Substitutions in a minibinder against a Nostocales Nif11 domain-containing protein

The target is a Nif11 domain-containing protein from Nostocales, possibly a single domain of it.

Target sequence: MQRKFFISVEKKKELFHTELIKCGVNYQKAAQVAQILALEKPDELLTEKEIELTKEVCQEWLTHHKRLTSIFRDY

Starting binder sequence: NEEEEEAEDALLGEEEQVRRFTRIVSVILANPRDPRVRASMPSVERRLRKAVRRFGSVSIQIQLRLVRFIARQ

This is the structural model for those sequences.
Amino acid sequence: MQRKFFISVEKKKELFHTELIKCGVNYQKAAQVAQILALEKPDELLTEKEIELTKEVCQEWLTHHKRLTSIFRDY
Amino acid sequence: NEEEEEAEDALLGEEEQVRRFTRIVSVILANPRDPRVRASMPSVERRLRKAVRRFGSVSIQIQLRLVRFIARQ
């Protein structure tokens, strides 16, 4: 089944922030990166620090998400 | 073959696709300069974009953004 998906930017930011925190990302870093992800800012509009922060946070998220996904697959 | 991969992706539900992409993206992250990995990245990105349109999963969107950053290195 295919779905089209409409979410406001504010709701998307909340969903990204919750997902990042769930995987153990620092609350303040997660808030900044959730904003970047929700707005879908192209890399050209990001500062070098924002690019590095987003990479760091997404890599940290992936490391923990991989562990959580494989451990709790079959509740 | 891209057409076969996309056809297989279309058969999978959200949870299975998230699991498979998590494994694929983990390999990309571990080997960002490997030429075979880099050659696969446009296909992986396209498959991730399709999955985002199907499911709207924030997990898949995070993975898509990470692959895009690595591809630009």

All structures and binding effects described here are computed, and none has been measured.

1. The first candidate carries R65Y, in binder helix 4. Arg65 lies against target Leu37, hydrogen-bonds to the backbone of Lys41 and forms a salt bridge with Asp43. Predicted binding is far weaker, so the starting design remains the baseline. The model cannot place this candidate reliably, but the lost charge and reach of arginine are a likely cause.

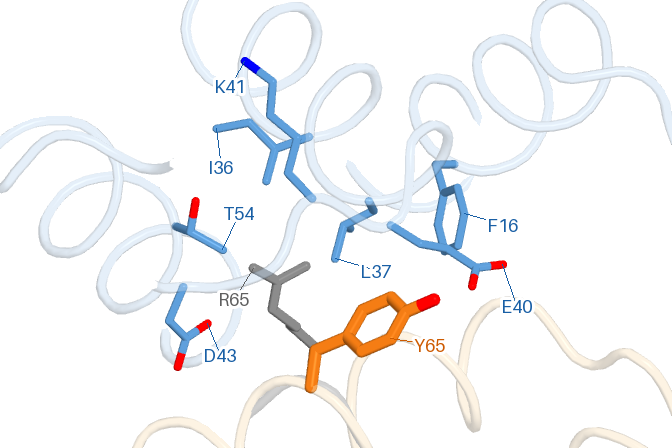
R65Y laid onto the earlier design's pose near target Leu37, Lys41 and Asp43, with the old side chain gray, the new one orange and target residues blue. The close-ups each come from a single predicted structure, whose polar contacts are dashed; the text counts only contacts that most of the models share.

2. M41L and R72A come together. Binder Met41, in helix 3, has no stable contact with the target, while Arg72, in helix 4, forms salt bridges with target Asp43 and Glu44. Predicted affinity rises, and both substitutions enter the baseline. Neither new side chain engages the target consistently, so the contacts do not explain the gain, and neither substitution can take the credit alone. The Arg72 salt bridges appear dispensable.

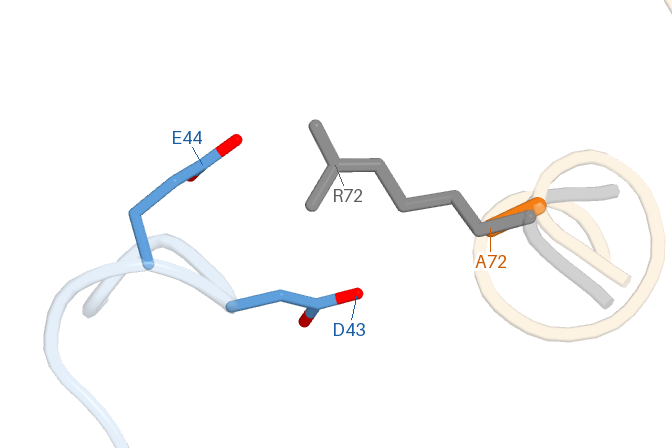
R72A beside target Asp43 and Glu44.

3. T22V changes a threonine in binder helix 2 that rests against target Lys66. This candidate is a better predicted binder and becomes the baseline. Val22 keeps that contact and adds target Trp61, Leu62 and His65, while binder Arg23 now meets target Thr69. Valine is about the size of threonine, with a methyl in place of the hydroxyl, which probably suits the rings and aliphatic carbons around it.

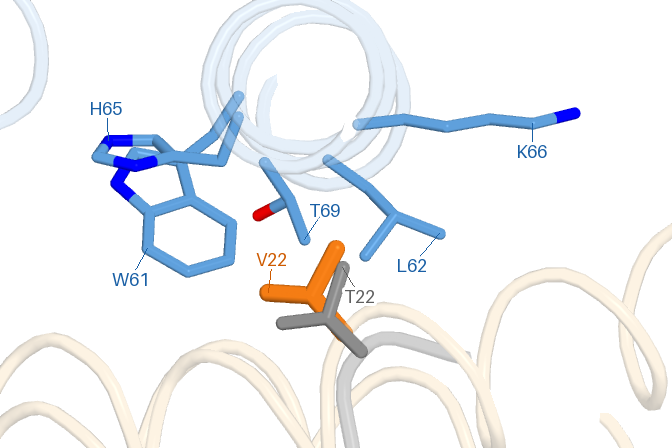
T22V among target Trp61, Leu62, His65 and Lys66.

4. Q61V and L66F both fall in binder helix 4, where Gln61 touches target Phe16 and Leu66 sits against target Cys58, Gln59 and Leu62. The result is a large predicted loss, and the pair is dropped. No dependable bound structure emerges. Phenylalanine may be too bulky for the leucine's place, or the branched valine may unsettle the helix, but the effects cannot be separated.

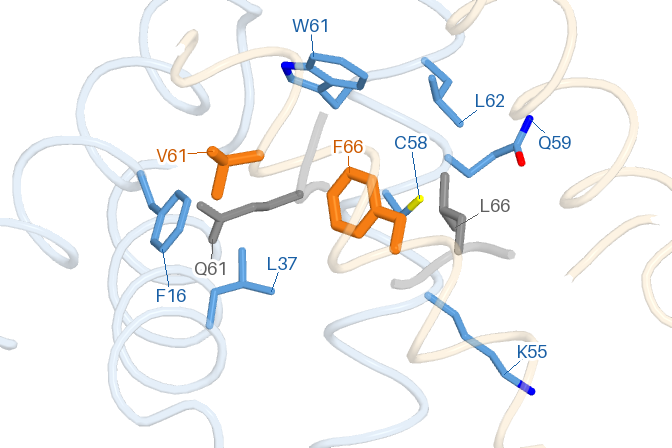
Q61V and L66F with target Phe16, Cys58, Gln59 and Leu62.

5. This candidate combines V58I and I62L in helix 4. Binder Val58 contacts target Leu15, Phe16 and Glu19, and binder Ile62 fits among target Phe16, Cys58 and Trp61. Predicted affinity falls sharply, leaving the baseline as it is. Ile58 keeps the valine's partners, whereas the new leucine trades target Cys58 for Leu37, and contacts rearrange elsewhere. Altered branching at binder position 62 may spoil a close fit, though this pair alone cannot establish that.

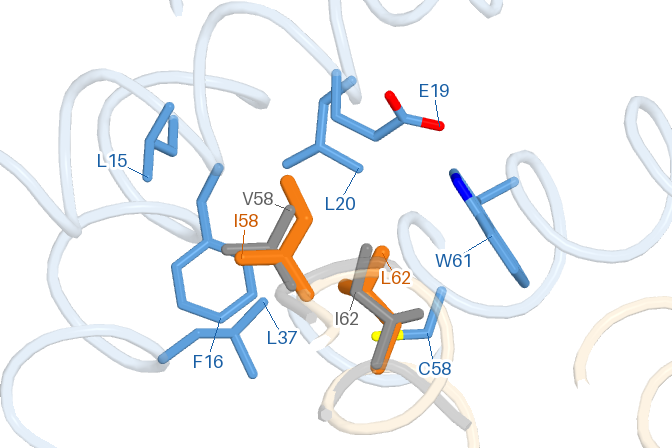
V58I and I62L with target Leu15, Phe16, Glu19, Leu37, Cys58 and Trp61.

6. R19Q removes a positive charge from binder helix 2, at a residue that only grazes target Thr69 in the baseline. Predicted binding is essentially unchanged, and Arg19 stays. Glutamine makes the same marginal contact, suggesting that the charge here contributes little.

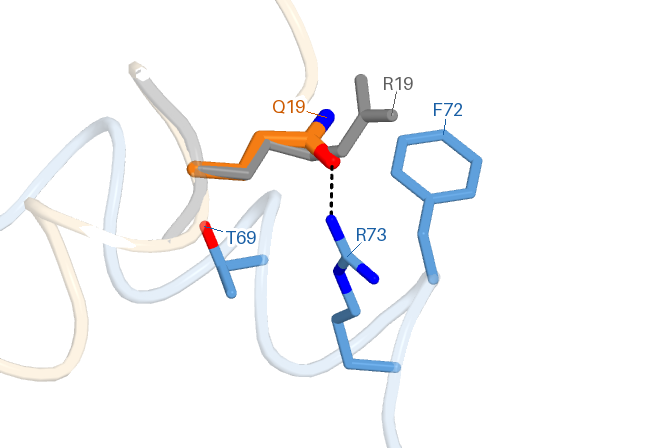
R19Q near target Thr69, Phe72 and Arg73.

7. One helical turn along, R23K replaces a binder arginine that lies against target Thr69 and Arg73, close to the latter's like charge. The candidate is about as likely to bind, by the model, and is not carried forward. Lys23 only brushes Thr69, while binder Arg19 settles against that residue. Lost packing may be offset by reduced repulsion or by the Arg19 contact.

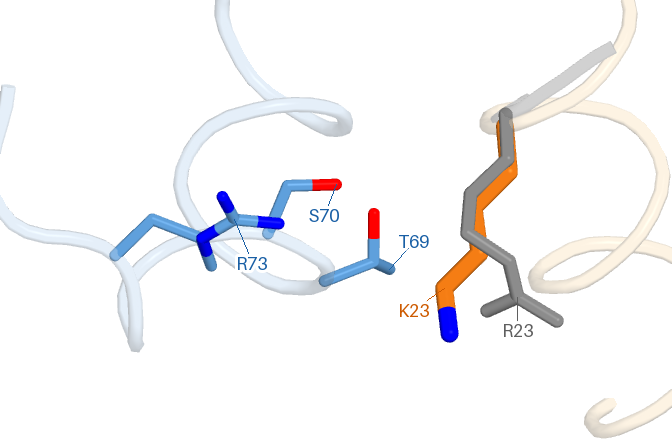
R23K near target Thr69, Ser70 and Arg73.

8. V58Y puts a tyrosine where binder Val58 meets target Leu15, Phe16 and Glu19. It gives a much poorer predicted binder, so valine is retained. Tyr58 still touches Leu15 and Phe16 but loses Glu19, and binder Phe69 picks up target Ile51. One possibility is that a ring tipped with a polar hydroxyl is hard to accommodate beside this nonpolar pair.

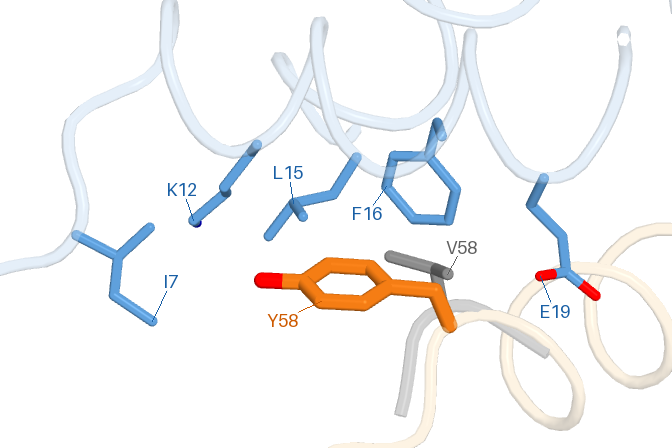
V58Y with target Lys12, Leu15, Phe16 and Glu19.

9. V22K introduces a charge where binder Val22 nestles among target Trp61, Leu62, His65 and Lys66. Predicted binding is weaker, and the baseline keeps Val22. Lys22 holds on to Trp61, Leu62 and His65, even hydrogen-bonding to the histidine, but leaves Lys66, and binder Arg23 loses target Thr69. The hydrogen bond probably does not repay the cost of bringing a positive charge onto a largely nonpolar patch next to a target lysine.

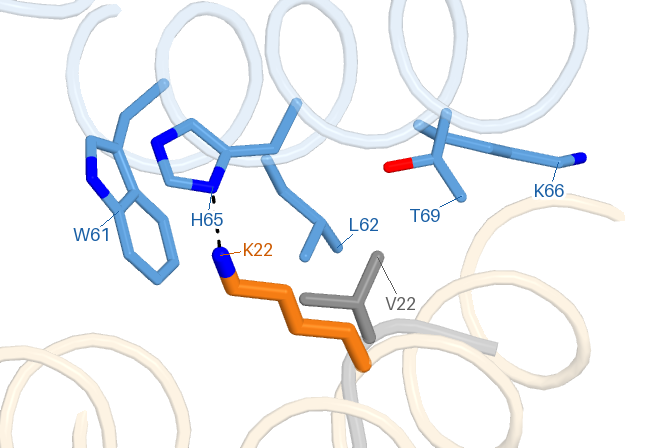
V22K among target Trp61, Leu62, His65 and Lys66.

10. R19K keeps the charge of binder Arg19, which skims target Thr69, but shortens the side chain. Predicted affinity holds about level, and the baseline stands. Lys19 is just as peripheral, and binder Arg23 slips off Thr69 at no evident cost. Together with R19Q, this suggests a tolerant edge of the interface.

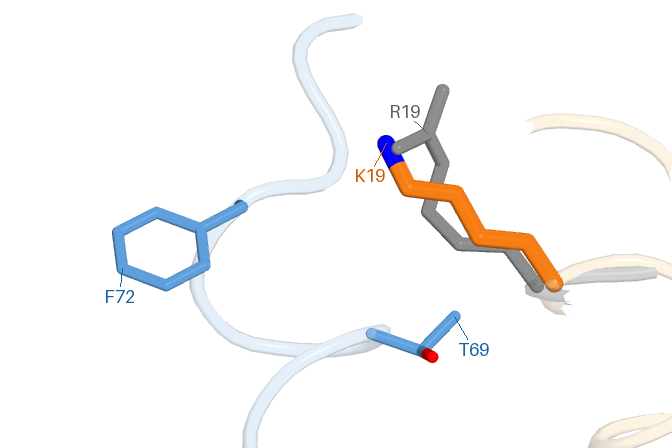
R19K near target Thr69 and Phe72.

11. Q61R lengthens and charges the binder glutamine that leans on target Phe16. By the model, this candidate is less likely to bind, and it is set aside. Arg61 keeps Phe16 and forms a salt bridge with target Glu40. However, binder Arg65 loses its hydrogen bond to the target Lys41 backbone, and binder Leu29 and Phe69 lose target Gln59 and Asp43, respectively. The new ion pair seems to come at the expense of more useful contacts.

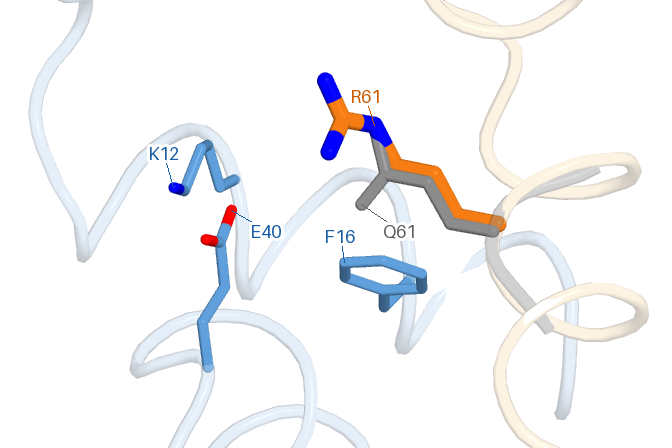
Q61R with target Lys12, Phe16 and Glu40.

12. L29N places a small amide in binder helix 2, where Leu29 touches target Gln59 and Leu62. Predicted binding is stronger, and the substitution joins the baseline. Asn29 keeps both neighbours and adds a hydrogen bond to Gln59. Elsewhere, binder Phe69 gains target Ile51 and binder Val22 loses target Leu62. The likely benefit is a polar partner for the glutamine's amide, which leucine cannot supply.

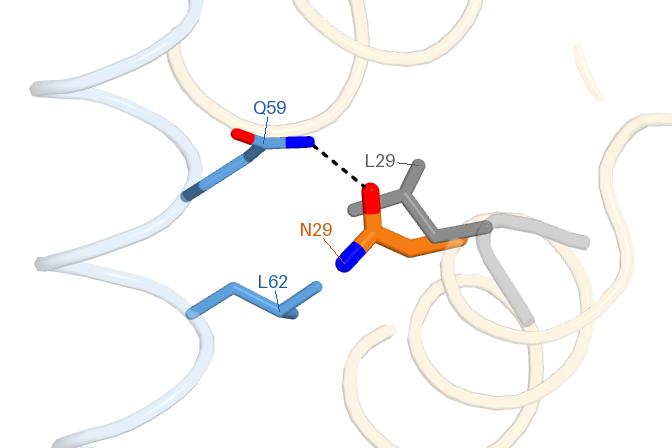
L29N beside target Gln59 and Leu62.

13. I62L now appears with R65L. Binder Ile62 contacts target Phe16, Cys58 and Trp61, while binder Arg65 spans target Leu37, the Lys41 backbone and Asp43. Predicted affinity falls steeply, and neither substitution is kept. The modelled placement is too uncertain to read contacts from. Leucine cannot make the arginine's polar interactions, so the result agrees with R65Y, although I62L could also account for it.

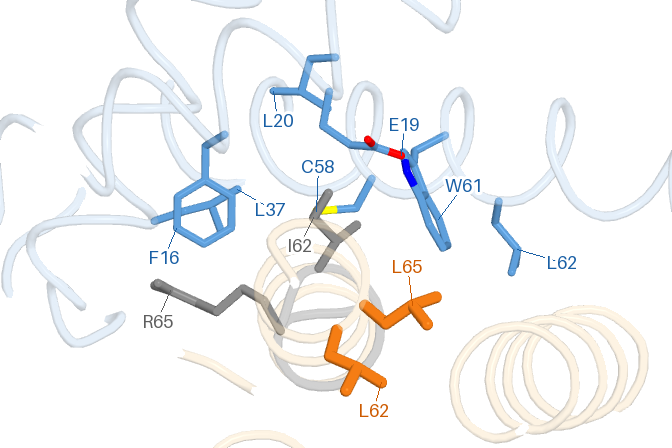
I62L and R65L laid onto the earlier design's pose, with target Phe16, Leu37, Cys58 and Trp61.

14. V58T swaps a methyl for a hydroxyl on binder Val58, the residue facing target Leu15, Phe16 and Glu19. The predicted loss is large, and Val58 stays. The binder shifts on the target, leaving Thr58 with only a glancing contact to target Lys55. Since threonine and valine have nearly the same shape, polarity is the probable problem.

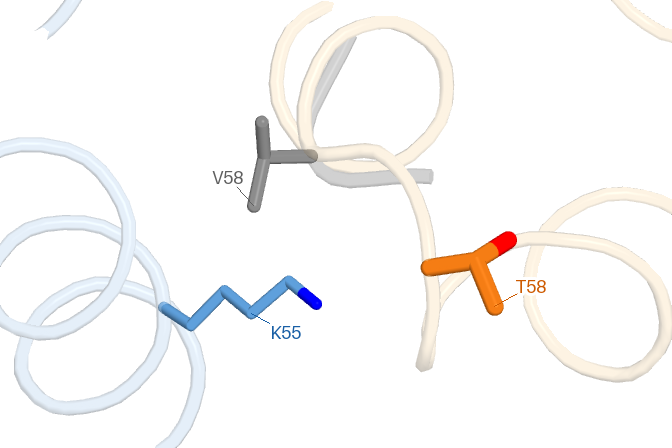
V58T near target Lys55, with the old binder laid onto the new pose.

15. V58F and F69I add a ring at one end of binder helix 4 and remove one near the other. Val58 touches target Leu15, Phe16 and Glu19, and Phe69 covers target Asp43, Ile51, Thr54 and Lys55. Predicted binding is about the same, so the baseline is unchanged. Phe58 lies on Leu15 and Phe16, and Ile69 keeps only Thr54 and Lys55. Binder Gln73 gains hydrogen bonds to target Glu52 and Lys55, and binder Leu66 trades target Leu62 for Lys55. The contrast with V58Y points to the hydroxyl more than to bulk, though gains and losses could be cancelling here.

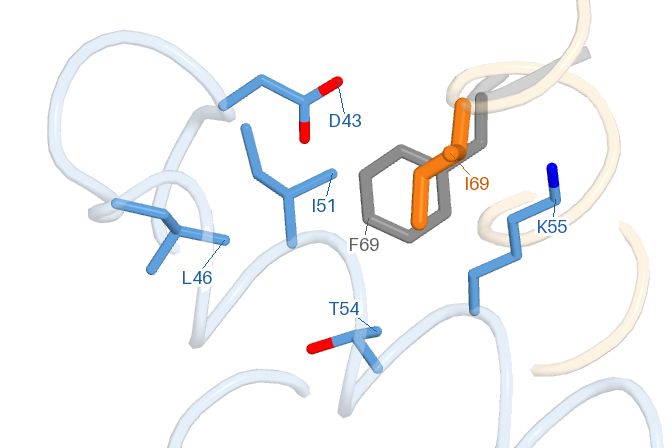
F69I with target Asp43, Ile51, Thr54 and Lys55.

16. I62L is made alone, moving the branch point of the binder side chain that sits among target Phe16, Cys58 and Trp61. The candidate is a far poorer predicted binder and is not adopted. The leucine keeps Trp61 but exchanges Phe16 and Cys58 for target Leu20 and Leu37, and binder Leu66 loses target Leu62. This site apparently selects for shape as well as hydrophobicity, and I62L may be enough to explain the predicted losses in candidates 5 and 13.

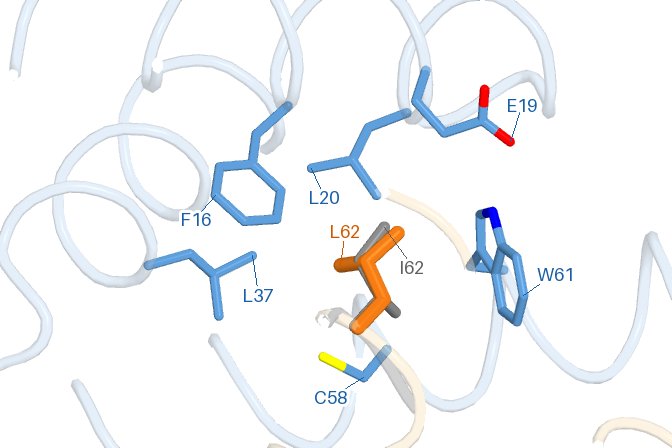
I62L among target Phe16, Leu20, Leu37, Cys58 and Trp61.

The best design overall is candidate 12, which carries T22V, L29N, M41L and R72A. Its predicted binding is far stronger than that of the start, and its interface is modelled with confidence.

Final binder sequence: NEEEEEAEDALLGEEEQVRRFVRIVSVINANPRDPRVRASLPSVERRLRKAVRRFGSVSIQIQLRLVRFIAAQ

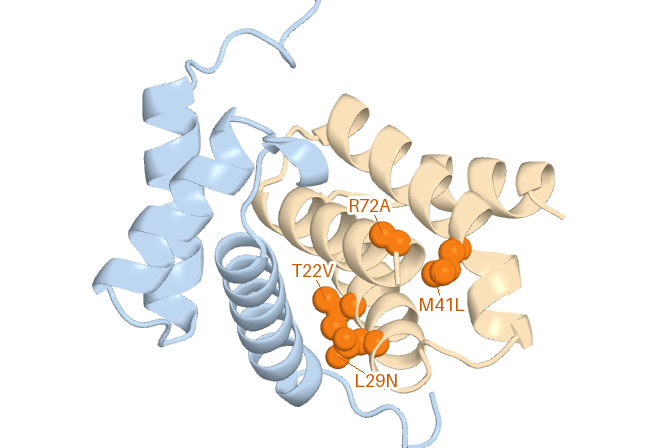
The whole final complex, with the target pale blue, the binder pale orange and the side chains that differ from the start as orange spheres.

The predictions favor a binder that lays helices 2 and 4 against this target. On helix 4, they favor a nonpolar residue at position 58 against target Leu15 and Phe16, isoleucine at 62 among target Phe16, Cys58 and Trp61, and arginine at 65 reaching the target loop at Lys41 and Asp43. Glutamine is preferred to arginine at binder position 61. Binder Leu66 and Phe69 extend the packing along the target helix from Ile51 to Leu62, although neither is varied alone.

On helix 2, the predictions favor a compact nonpolar valine at position 22, beside target Trp61 and His65, and an asparagine at 29 that hydrogen-bonds to target Gln59. Binder positions 19 and 23 tolerate the polar replacements tried, and position 72 does not appear to need its salt bridges.

The changes to avoid, by the model, are a hydroxyl at binder position 58, leucine at 62, loss of arginine at 65, lysine at 22 and the Q61V and L66F pair. An added hydrogen bond or salt bridge seems to help predicted binding only when it suits its surroundings and leaves the main contacts in place.